# Minibinder design against a DUF924 domain-containing protein

Target sequence: MSEITPQAIVDFWRSAGRERWFAVNESFDANVRQHLLDAHHAVARGEYAVWMGDAEGALALLLLLDQVPRNVFRGSAHAYATDGLACHYADQALADGFDRQMDATLRMFFYLPYTHAEDAALQRQAVELFSALGDAQALKWAVMHEDVIQRFGRFPHRNAALGRKTTQEEGDFLQVDAGTG

Starting binder, 92 residues: SEAEEGLARGRDELLEMLEELLAEPGITDEQRAEIEKIYADLKAVPAPTEEEMKAFQRRYAIVESSVLGLGEGNLTEDQVIFKALARAERKQ

Structure prediction before any mutation:
């Protein structure tokens, strides 16, 4: 019998690589579901909080709460359900300096939860963190997330999944039917 | 400072990203001129502030979208935001 470990989760994510992290890939999504979905649910219930005892454990929690749902629950409100908990753990991890113990490639995953927050202050923090990281591609995405929150106060592309009405301005931004026809 | 060093590294990487974009097959003369303008402007700022880097990142994103496109099909949330912002900036 083997129990899922932070090392297994981090190794799984690292081996997938940047190509898989930032694209839609049905095969990868299926692998994420097969190997990590049960762990996601356990952490979502509050299990494994003791993993916050070191950088690898903290990173595993953030991957399970912020990244895994985006692979497994695309188009569902459930993709966002654990974003708040991810930010909570990210705050603790940064306070303990765990992000600085991680190599630059994976360090971004300590900061990505802030880019997913519908909160201007957290978006501000994300841009500052990514500026210091020195990864131009990651900074590009952080700036764009902040720009959307600055414009609308929320992410309009989530409206359908969250049952929120799309305003005319948001509809024009997304080029979706907002009654312009 | 750590932030200043990160911005300088990001600048150097963005210059490389512009060089790679310039090498894409099939870029138009207009796209080439725009990439070269961004490159020259960024090169002239060896120690950009955060606000300057954000502005360069926005200019890069617009031209990147123009050159590479995002294709059709399933887009990540990040790609949806990228496409929508690039389009909105072109209209302004």
């Amino acid at each position: 019998m083997s129990e899922i470990t932070p090392q297994a989760i981090v190794d799984f994510w690292r081996s997938a690589g940047r190509e898989r992290w930032f694209a839609v890939n049905e095969s990868f999504d299926a692998n994420v579901r097969q190997h990590l979905l049960d762990a996601h649910h356990a952490v979502a219930r509050g299990e494994y909080a003791v993993w916050m005892g070191d950088a690898e454990g903290a990173l595993a929690l953030l991957l399970l709460l912020d990244q895994v749902p985006r692979n497994v629950f695309r188009g569902s409100a459930h993709a966002y359900a654990t974003d708040g908990l991810a930010c909570h753990y990210a705050d603790q991890a940064l306070a303990d300096g765990f992000d600085r113990q991680m190599d630059a490639t994976l360090r971004m995953f300590f900061y990505l939860p802030y880019t997913h927050a519908e909160d201007a202050a957290l978006q501000r923090q994300a841009v500052e963190l990514f500026s210091a990281l020195g990864d131009a591609q990651a900074l590009k995405w952080a700036v764009m997330h902040e720009d959307v929150i600055q414009r609308f106060g929320r992410f309009p592309h989530r409206n359908a999944a969250l049952g929120r009405k799309t305003t005319q301005e948001e509809g024009d931004f997304l080029q979706v039917d907002a009654g312009t026809g | 400072s750590e932030a200043e060093e990160g911005l300088a590294r990001g600048r150097d990487e963005l210059l490389e990203m512009l060089e790679e974009l310039l090498a894409e097959p099939g870029i138009t003369d207009e796209q080439r001129a725009e990439i070269e303008k961004i490159y020259a402007d960024l090169k002239a700022v060896p120690a950009p502030t955060e606000e300057e880097m954000k502005a360069f990142q926005r200019r890069y994103a617009i031209v990147e979208s123009s050159v590479l496109g995002l294709g059709e099909g399933n887009l990540t949330e990040d790609q949806v935001i990228f496409k929508a912002l690039a389009r909105a900036e072109r209209k302004q």

The site is mostly helical. Binder helices 1 and 3 lie along the target between R124 and D147. Helix 4 covers a largely hydrophobic surface formed by target W141, M144, V148, F155 and F173, and the loop before it reaches target A23 and V24.

All structures and binding effects here are computed estimates that still need experimental confirmation. Each trial is compared with the template, the best design up to that point.

## A3E

Given A3E, the model expects improved binding. Binder A3, in helix 1, only grazes target S131 and A132, whereas glutamate rests against S131. The longer side chain may fill out this edge of the interface. The variant becomes the template.

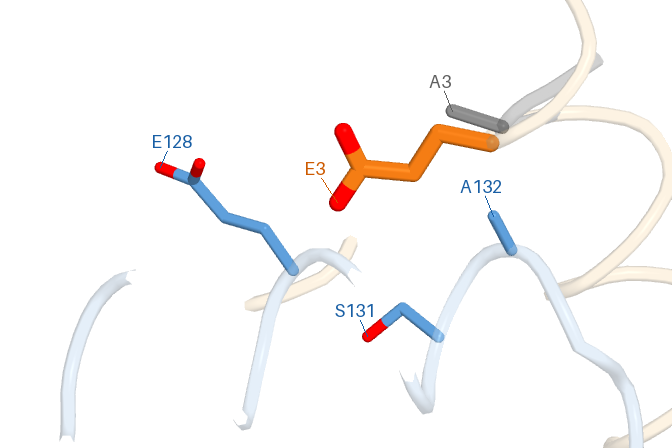
A3E near target E128, S131 and A132, with the old side chain gray, the new one orange and target residues blue. In every panel, a dashed line is a polar contact in that particular model; the text goes by what most predictions agree on, which may be fewer bonds.

## E50L/S65Y/N74K

For E50L/S65Y/N74K, predicted binding is higher. In helix 3, leucine 50 keeps the contact with target V127 and gives up a salt bridge to R124, but also removes a negative charge near E128. In the binder loop, K74 lies against target V24 and pairs with E26, where asparagine hardly reached V24. Position 65 makes no lasting contact as either residue, and binder E3 loses its hold on target S131.

Charge relief and the new loop contacts could each help. All three changes are carried forward.

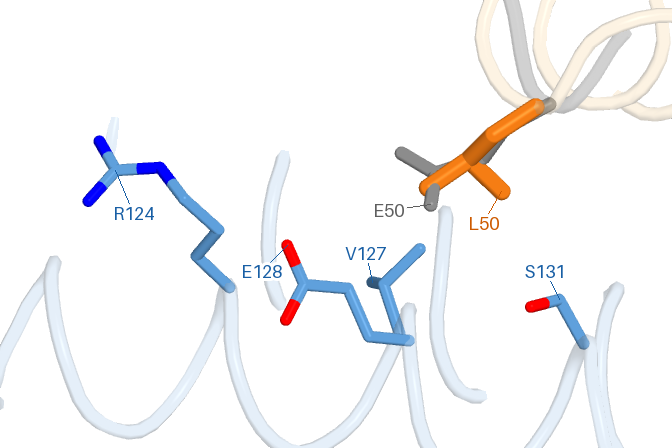
E50L beside target R124, V127, E128 and S131.

## T76S

Following T76S, predicted binding is greatly reduced. Binder T76, just before helix 4, sits against target A23, and serine loses that contact. The binder settles differently, with K74 leaving target V24 and E26, and E77 losing its hydrogen bond to target Y80. Threonine's methyl group may help seat the loop, so it stays.

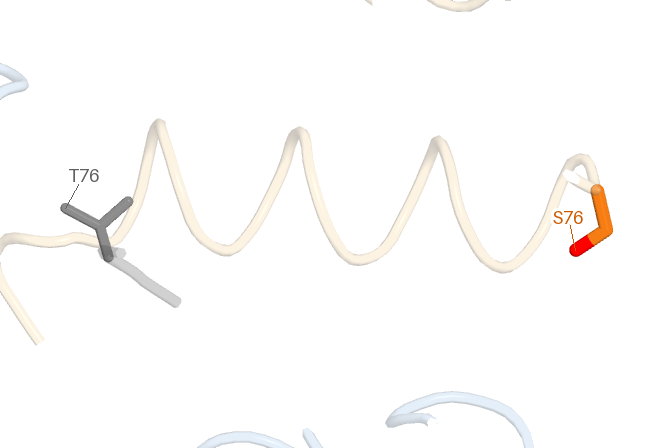
T76S, with the old binder laid onto the new pose and no target residue close enough to draw.

## K74I/Q79M/K91L

The K74I/Q79M/K91L variant is expected to bind far less tightly than the template. Isoleucine 74 loses lysine's contacts with target V24 and E26. In helix 4, methionine 79 loses glutamine's faint contact with target F22 and W141, and position 91 stays clear of the target. Binder E77 also parts from target Y80. The added hydrophobic side chains find no partners, though no one change can be blamed, and none is kept.

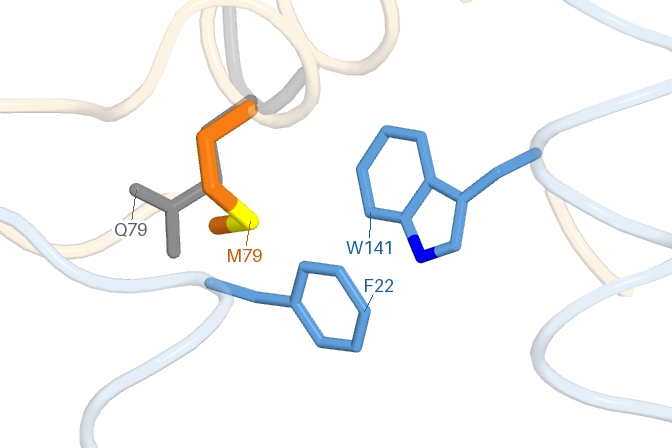
Q79M near target F22 and W141.

## Q79K/F82E/R87E

Given Q79K/F82E/R87E, the model expects diminished binding. All three lie in helix 4. Binder F82 nestles against target W141 and M144, while glutamate there only brushes F173 and L174. Replacing R87 removes its hydrogen bond to target Q175, and K79 finds no partner. Putting a charge in place of a ring on a hydrophobic patch is a plausible cost, but it is not tested alone. The template stands.

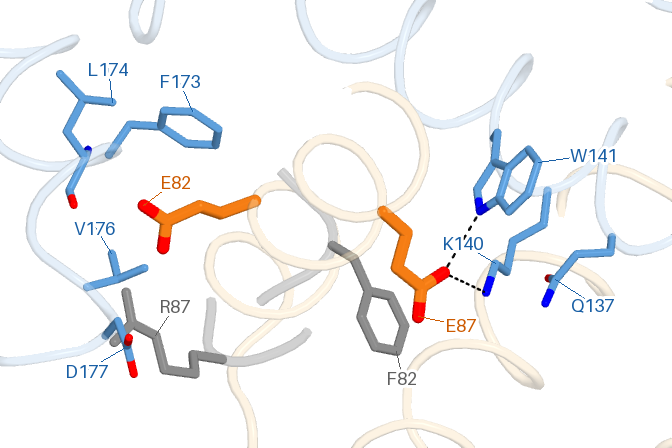
F82E and R87E near target K140, W141, F173 and L174, with the old binder laid onto the new pose.

## E89W

For E89W, predicted binding is much lower. Binder E89, late in helix 4, pairs with target R151 in the starting design but has no stable partner in the template. Tryptophan gains none either. The binder moves, and its loop loses target A23, V24 and E26. The local contacts do not explain this distant effect, and the change is dropped.

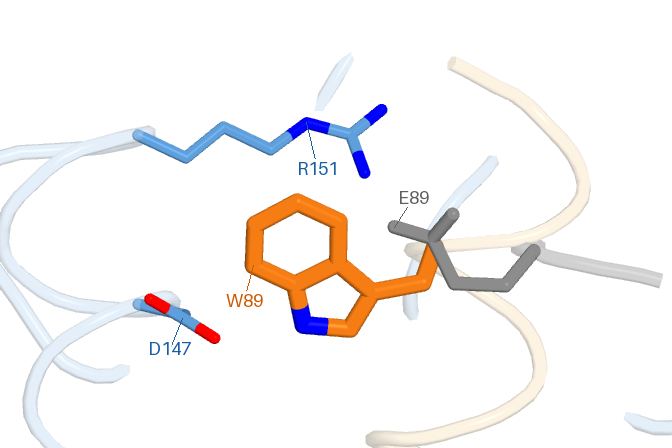
E89W near target D147 and R151.

## K74D

Following K74D, predicted binding is essentially unaltered. Aspartate still lies against target V24 but cannot form lysine's salt bridge to E26. Since even a charge reversal is tolerated, that bridge probably contributes little. The template keeps K74.

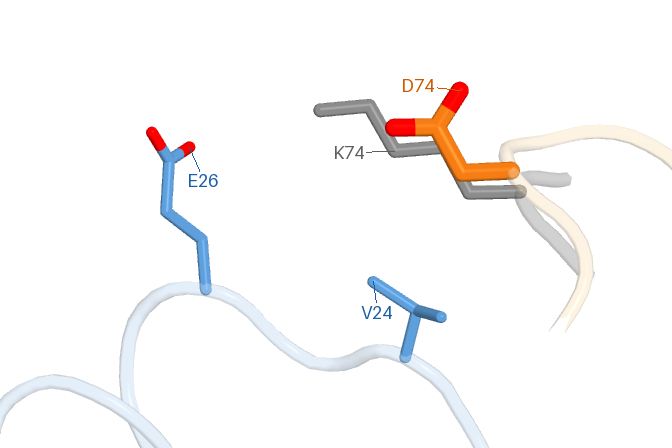
K74D beside target V24 and E26.

## E13I/L14R

The E13I/L14R variant is predicted to bind far less tightly, and the model cannot place it on the target with confidence. In the template, E13 of helix 1 touches target A136 and hydrogen bonds to its backbone, despite the like charge of nearby D135. Binder L14 only skims A136. Isoleucine cannot make that side-chain hydrogen bond, and arginine might disturb the binder's own packing, but both explanations are tentative. Neither change is kept.

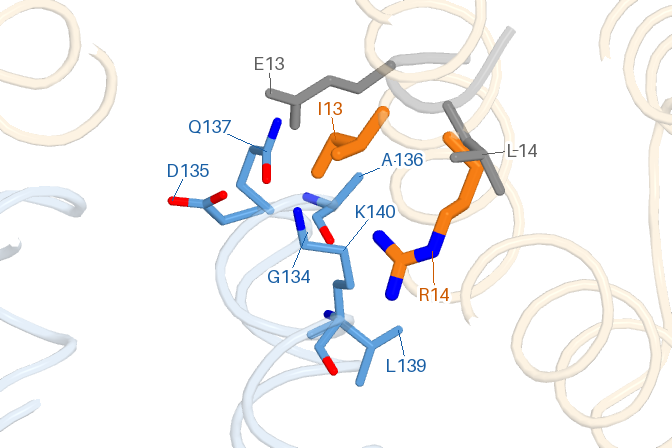
E13I and L14R near target D135, A136 and Q137, with the variant laid onto the earlier design's pose.

## T76F

Given T76F, the model expects sharply diminished binding. Phenylalanine loses threonine's contact with target A23 and only grazes target V24 and R74. In helix 4, binder I81 also loses target V148. With both a smaller and a larger residue faring badly, this loop position seems to need a close fit, and threonine stays.

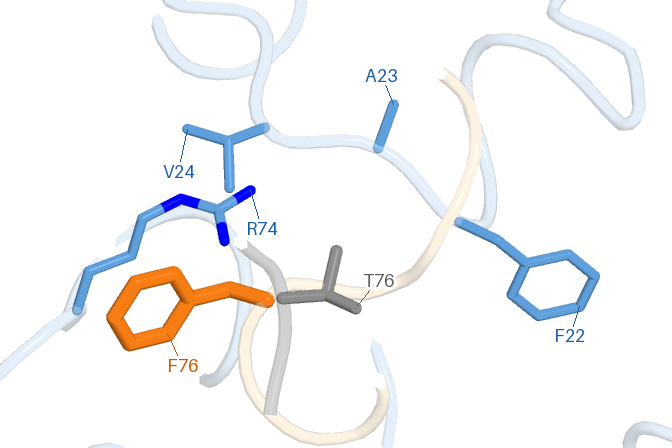
T76F near target F22, A23, V24 and R74.

## Q57L/E89Y

For Q57L/E89Y, predicted binding is higher. In helix 3, leucine 57 gives up glutamine's hydrogen bond to the target A136 backbone but stays against L139 and K140, where leucine and the aliphatic stem of lysine suit a nonpolar neighbor. Tyrosine 89 reaches target M144 and D147 and hydrogen bonds to D147.

Tyrosine's shape and hydroxyl may allow a fit that tryptophan did not find, although the gain cannot be divided between the two changes. Both enter the template.

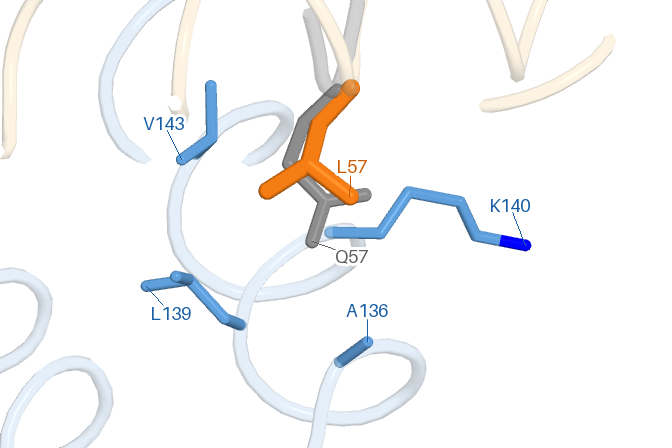
Q57L beside target A136, L139, K140 and V143.

## F82L/A88M

Following F82L/A88M, predicted binding is about the same. Leucine 82 preserves phenylalanine's contacts with target W141 and M144, suggesting that this patch accepts a nonaromatic hydrophobe. Methionine 88, further along helix 4, settles against target R151 and F173, which alanine scarcely reaches. The extra contact brings no net gain, and the template is unchanged.

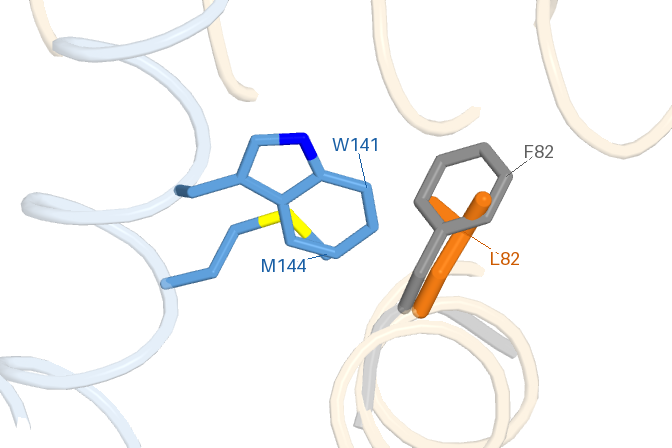
F82L against target W141 and M144.

## E3K/L14H

The E3K/L14H variant is expected to bind much less tightly than the template. Binder E3 now only brushes target S131 and A132, and lysine forms a new salt bridge to E128. Histidine 14, like leucine, hardly touches target A136, while binder I81 loses target V148.

These contacts do little to explain so large a drop. Both trials replacing L14 fare badly, hinting at a structural role, but each includes another change. The template keeps E3 and L14.

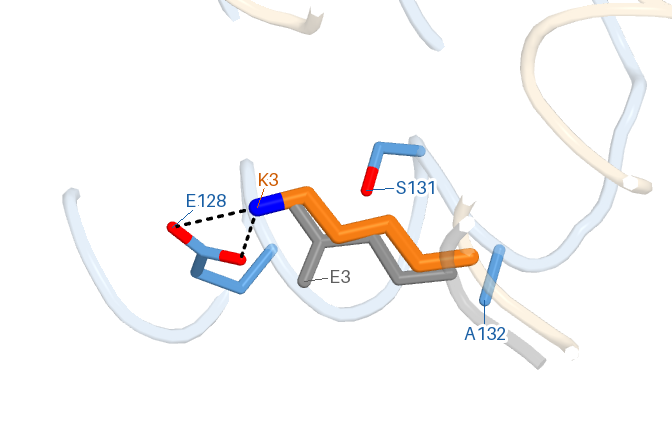
E3K near target E128, S131 and A132.

## E77F/L85Q

Given E77F/L85Q, the model expects greatly diminished binding. Phenylalanine 77 loses glutamate's hydrogen bond to target Y80 and its contact with H157. Glutamine 85 leaves the target M144, V148 and F173 cluster for W141. The binder repositions, and its T76 and D78 lose their partners too. Helix 4 gives up a polar anchor and a hydrophobic one together, so either could be responsible. Both changes are discarded.

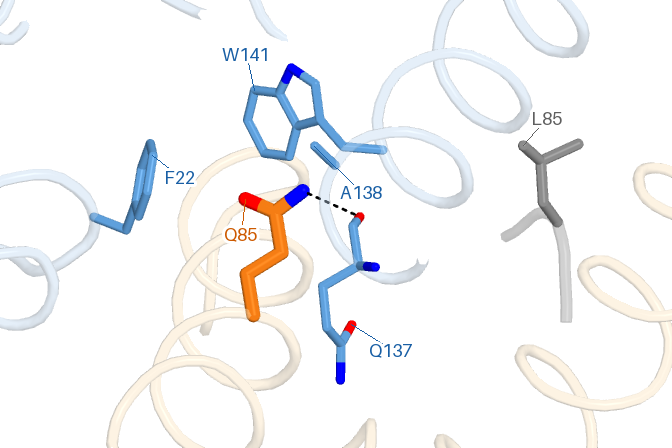
L85Q near target F22, Q137, A138 and W141, with the old binder laid onto the new pose.

## A8Q/L85M

For A8Q/L85M, predicted binding is roughly steady. Position 8, in helix 1, stays off the interface. Methionine 85 retains leucine's contacts with target M144, V148 and F173 and also reaches D147. This cluster appears to accept either hydrophobic side chain. The template stays as it is.

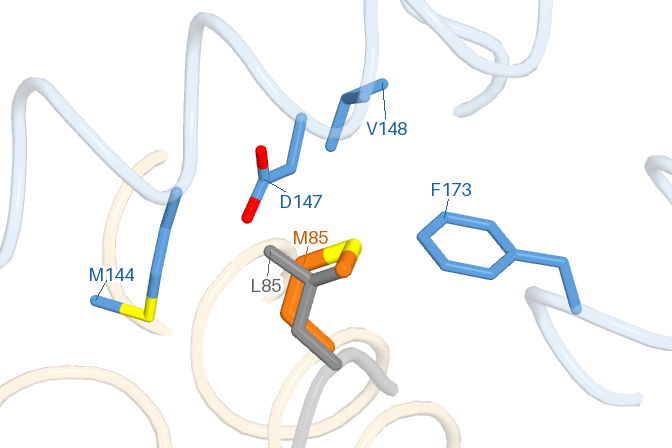
L85M among target M144, D147, V148 and F173.

## E77D

Following E77D, predicted binding is largely unaltered. The shorter acid no longer lies against target Y80, but keeps the hydrogen bond to it and the contact with H157. The carboxylate therefore seems to matter more than the length of the side chain. E77 is retained.

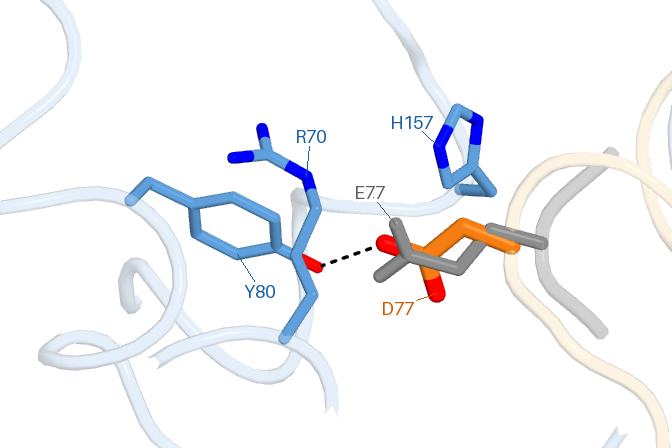
E77D near target R70, Y80 and H157.

## E51Q/F82I/R87P

The E51Q/F82I/R87P variant is predicted to bind less tightly than the template. Glutamine 51, in helix 3, loses a salt bridge to target R124. Isoleucine 82 moves from target W141 and M144 to F173 and V176, and proline 87 loses arginine's hydrogen bond to the F173 backbone and its contact with Q175. The binder sits differently, with T76 leaving target A23 and E77 leaving target Y80. Proline and β-branched isoleucine could both strain helix 4, but their effects are not separated. None of the three is kept.

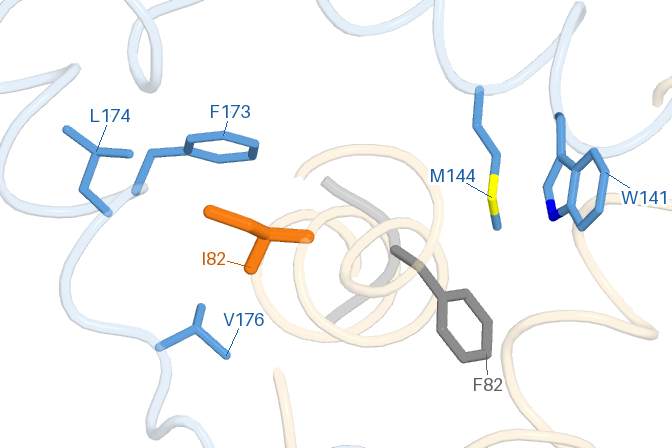
F82I near target W141, M144, F173, L174 and V176.

## Final design

The best design carries A3E/E50L/Q57L/S65Y/N74K/E89Y. Its predicted binding is far better than that of the starting design, and the interface is modelled with confidence.

Final sequence: SEEEEGLARGRDELLEMLEELLAEPGITDEQRAEIEKIYADLKAVPAPTLEEMKAFLRRYAIVEYSVLGLGEGKLTEDQVIFKALARAYRKQ

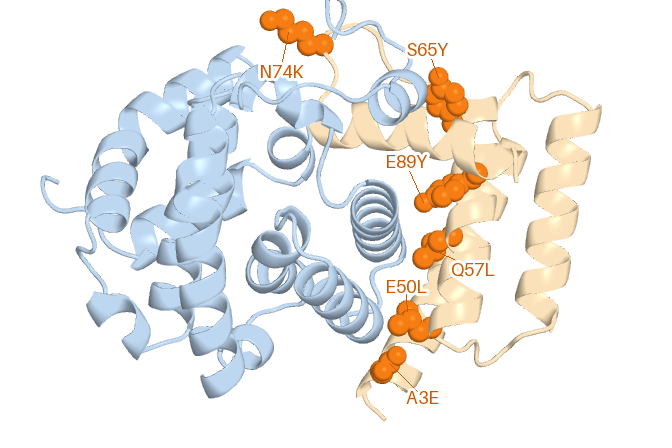
The final complex, with the target pale blue, the binder pale orange and side chains that differ from the start shown as orange spheres.

## What the target wants

The predictions favor a hydrophobic face on binder helix 4, with I81 against target V148 and F155, phenylalanine or leucine at 82 against W141 and M144, and leucine or methionine at 85 against M144, V148 and F173. Polar contacts frame it: an acid at binder 77 bonds to target Y80, D78 to H145, R87 to the F173 backbone and Y89 to D147. In the binder loop, threonine is preferred at 76, while 74 accepts either charge.

On helix 3, the favored design sets leucines at 50 and 57 against target V127 and L139. Binder E51, K54, R58 and E64 pair with target R124, E146, D147 and K140, respectively. Helix 1 holds the target backbone at S131 to A136 through L7, R9 and E13.

The predictions argue against serine or phenylalanine at binder 76 and tryptophan at 89. Less certainly, since these come from combined changes, they discourage polar residues at 82 or 85, loss of the acid at 77, proline in helix 4, and replacement of E13 or L14.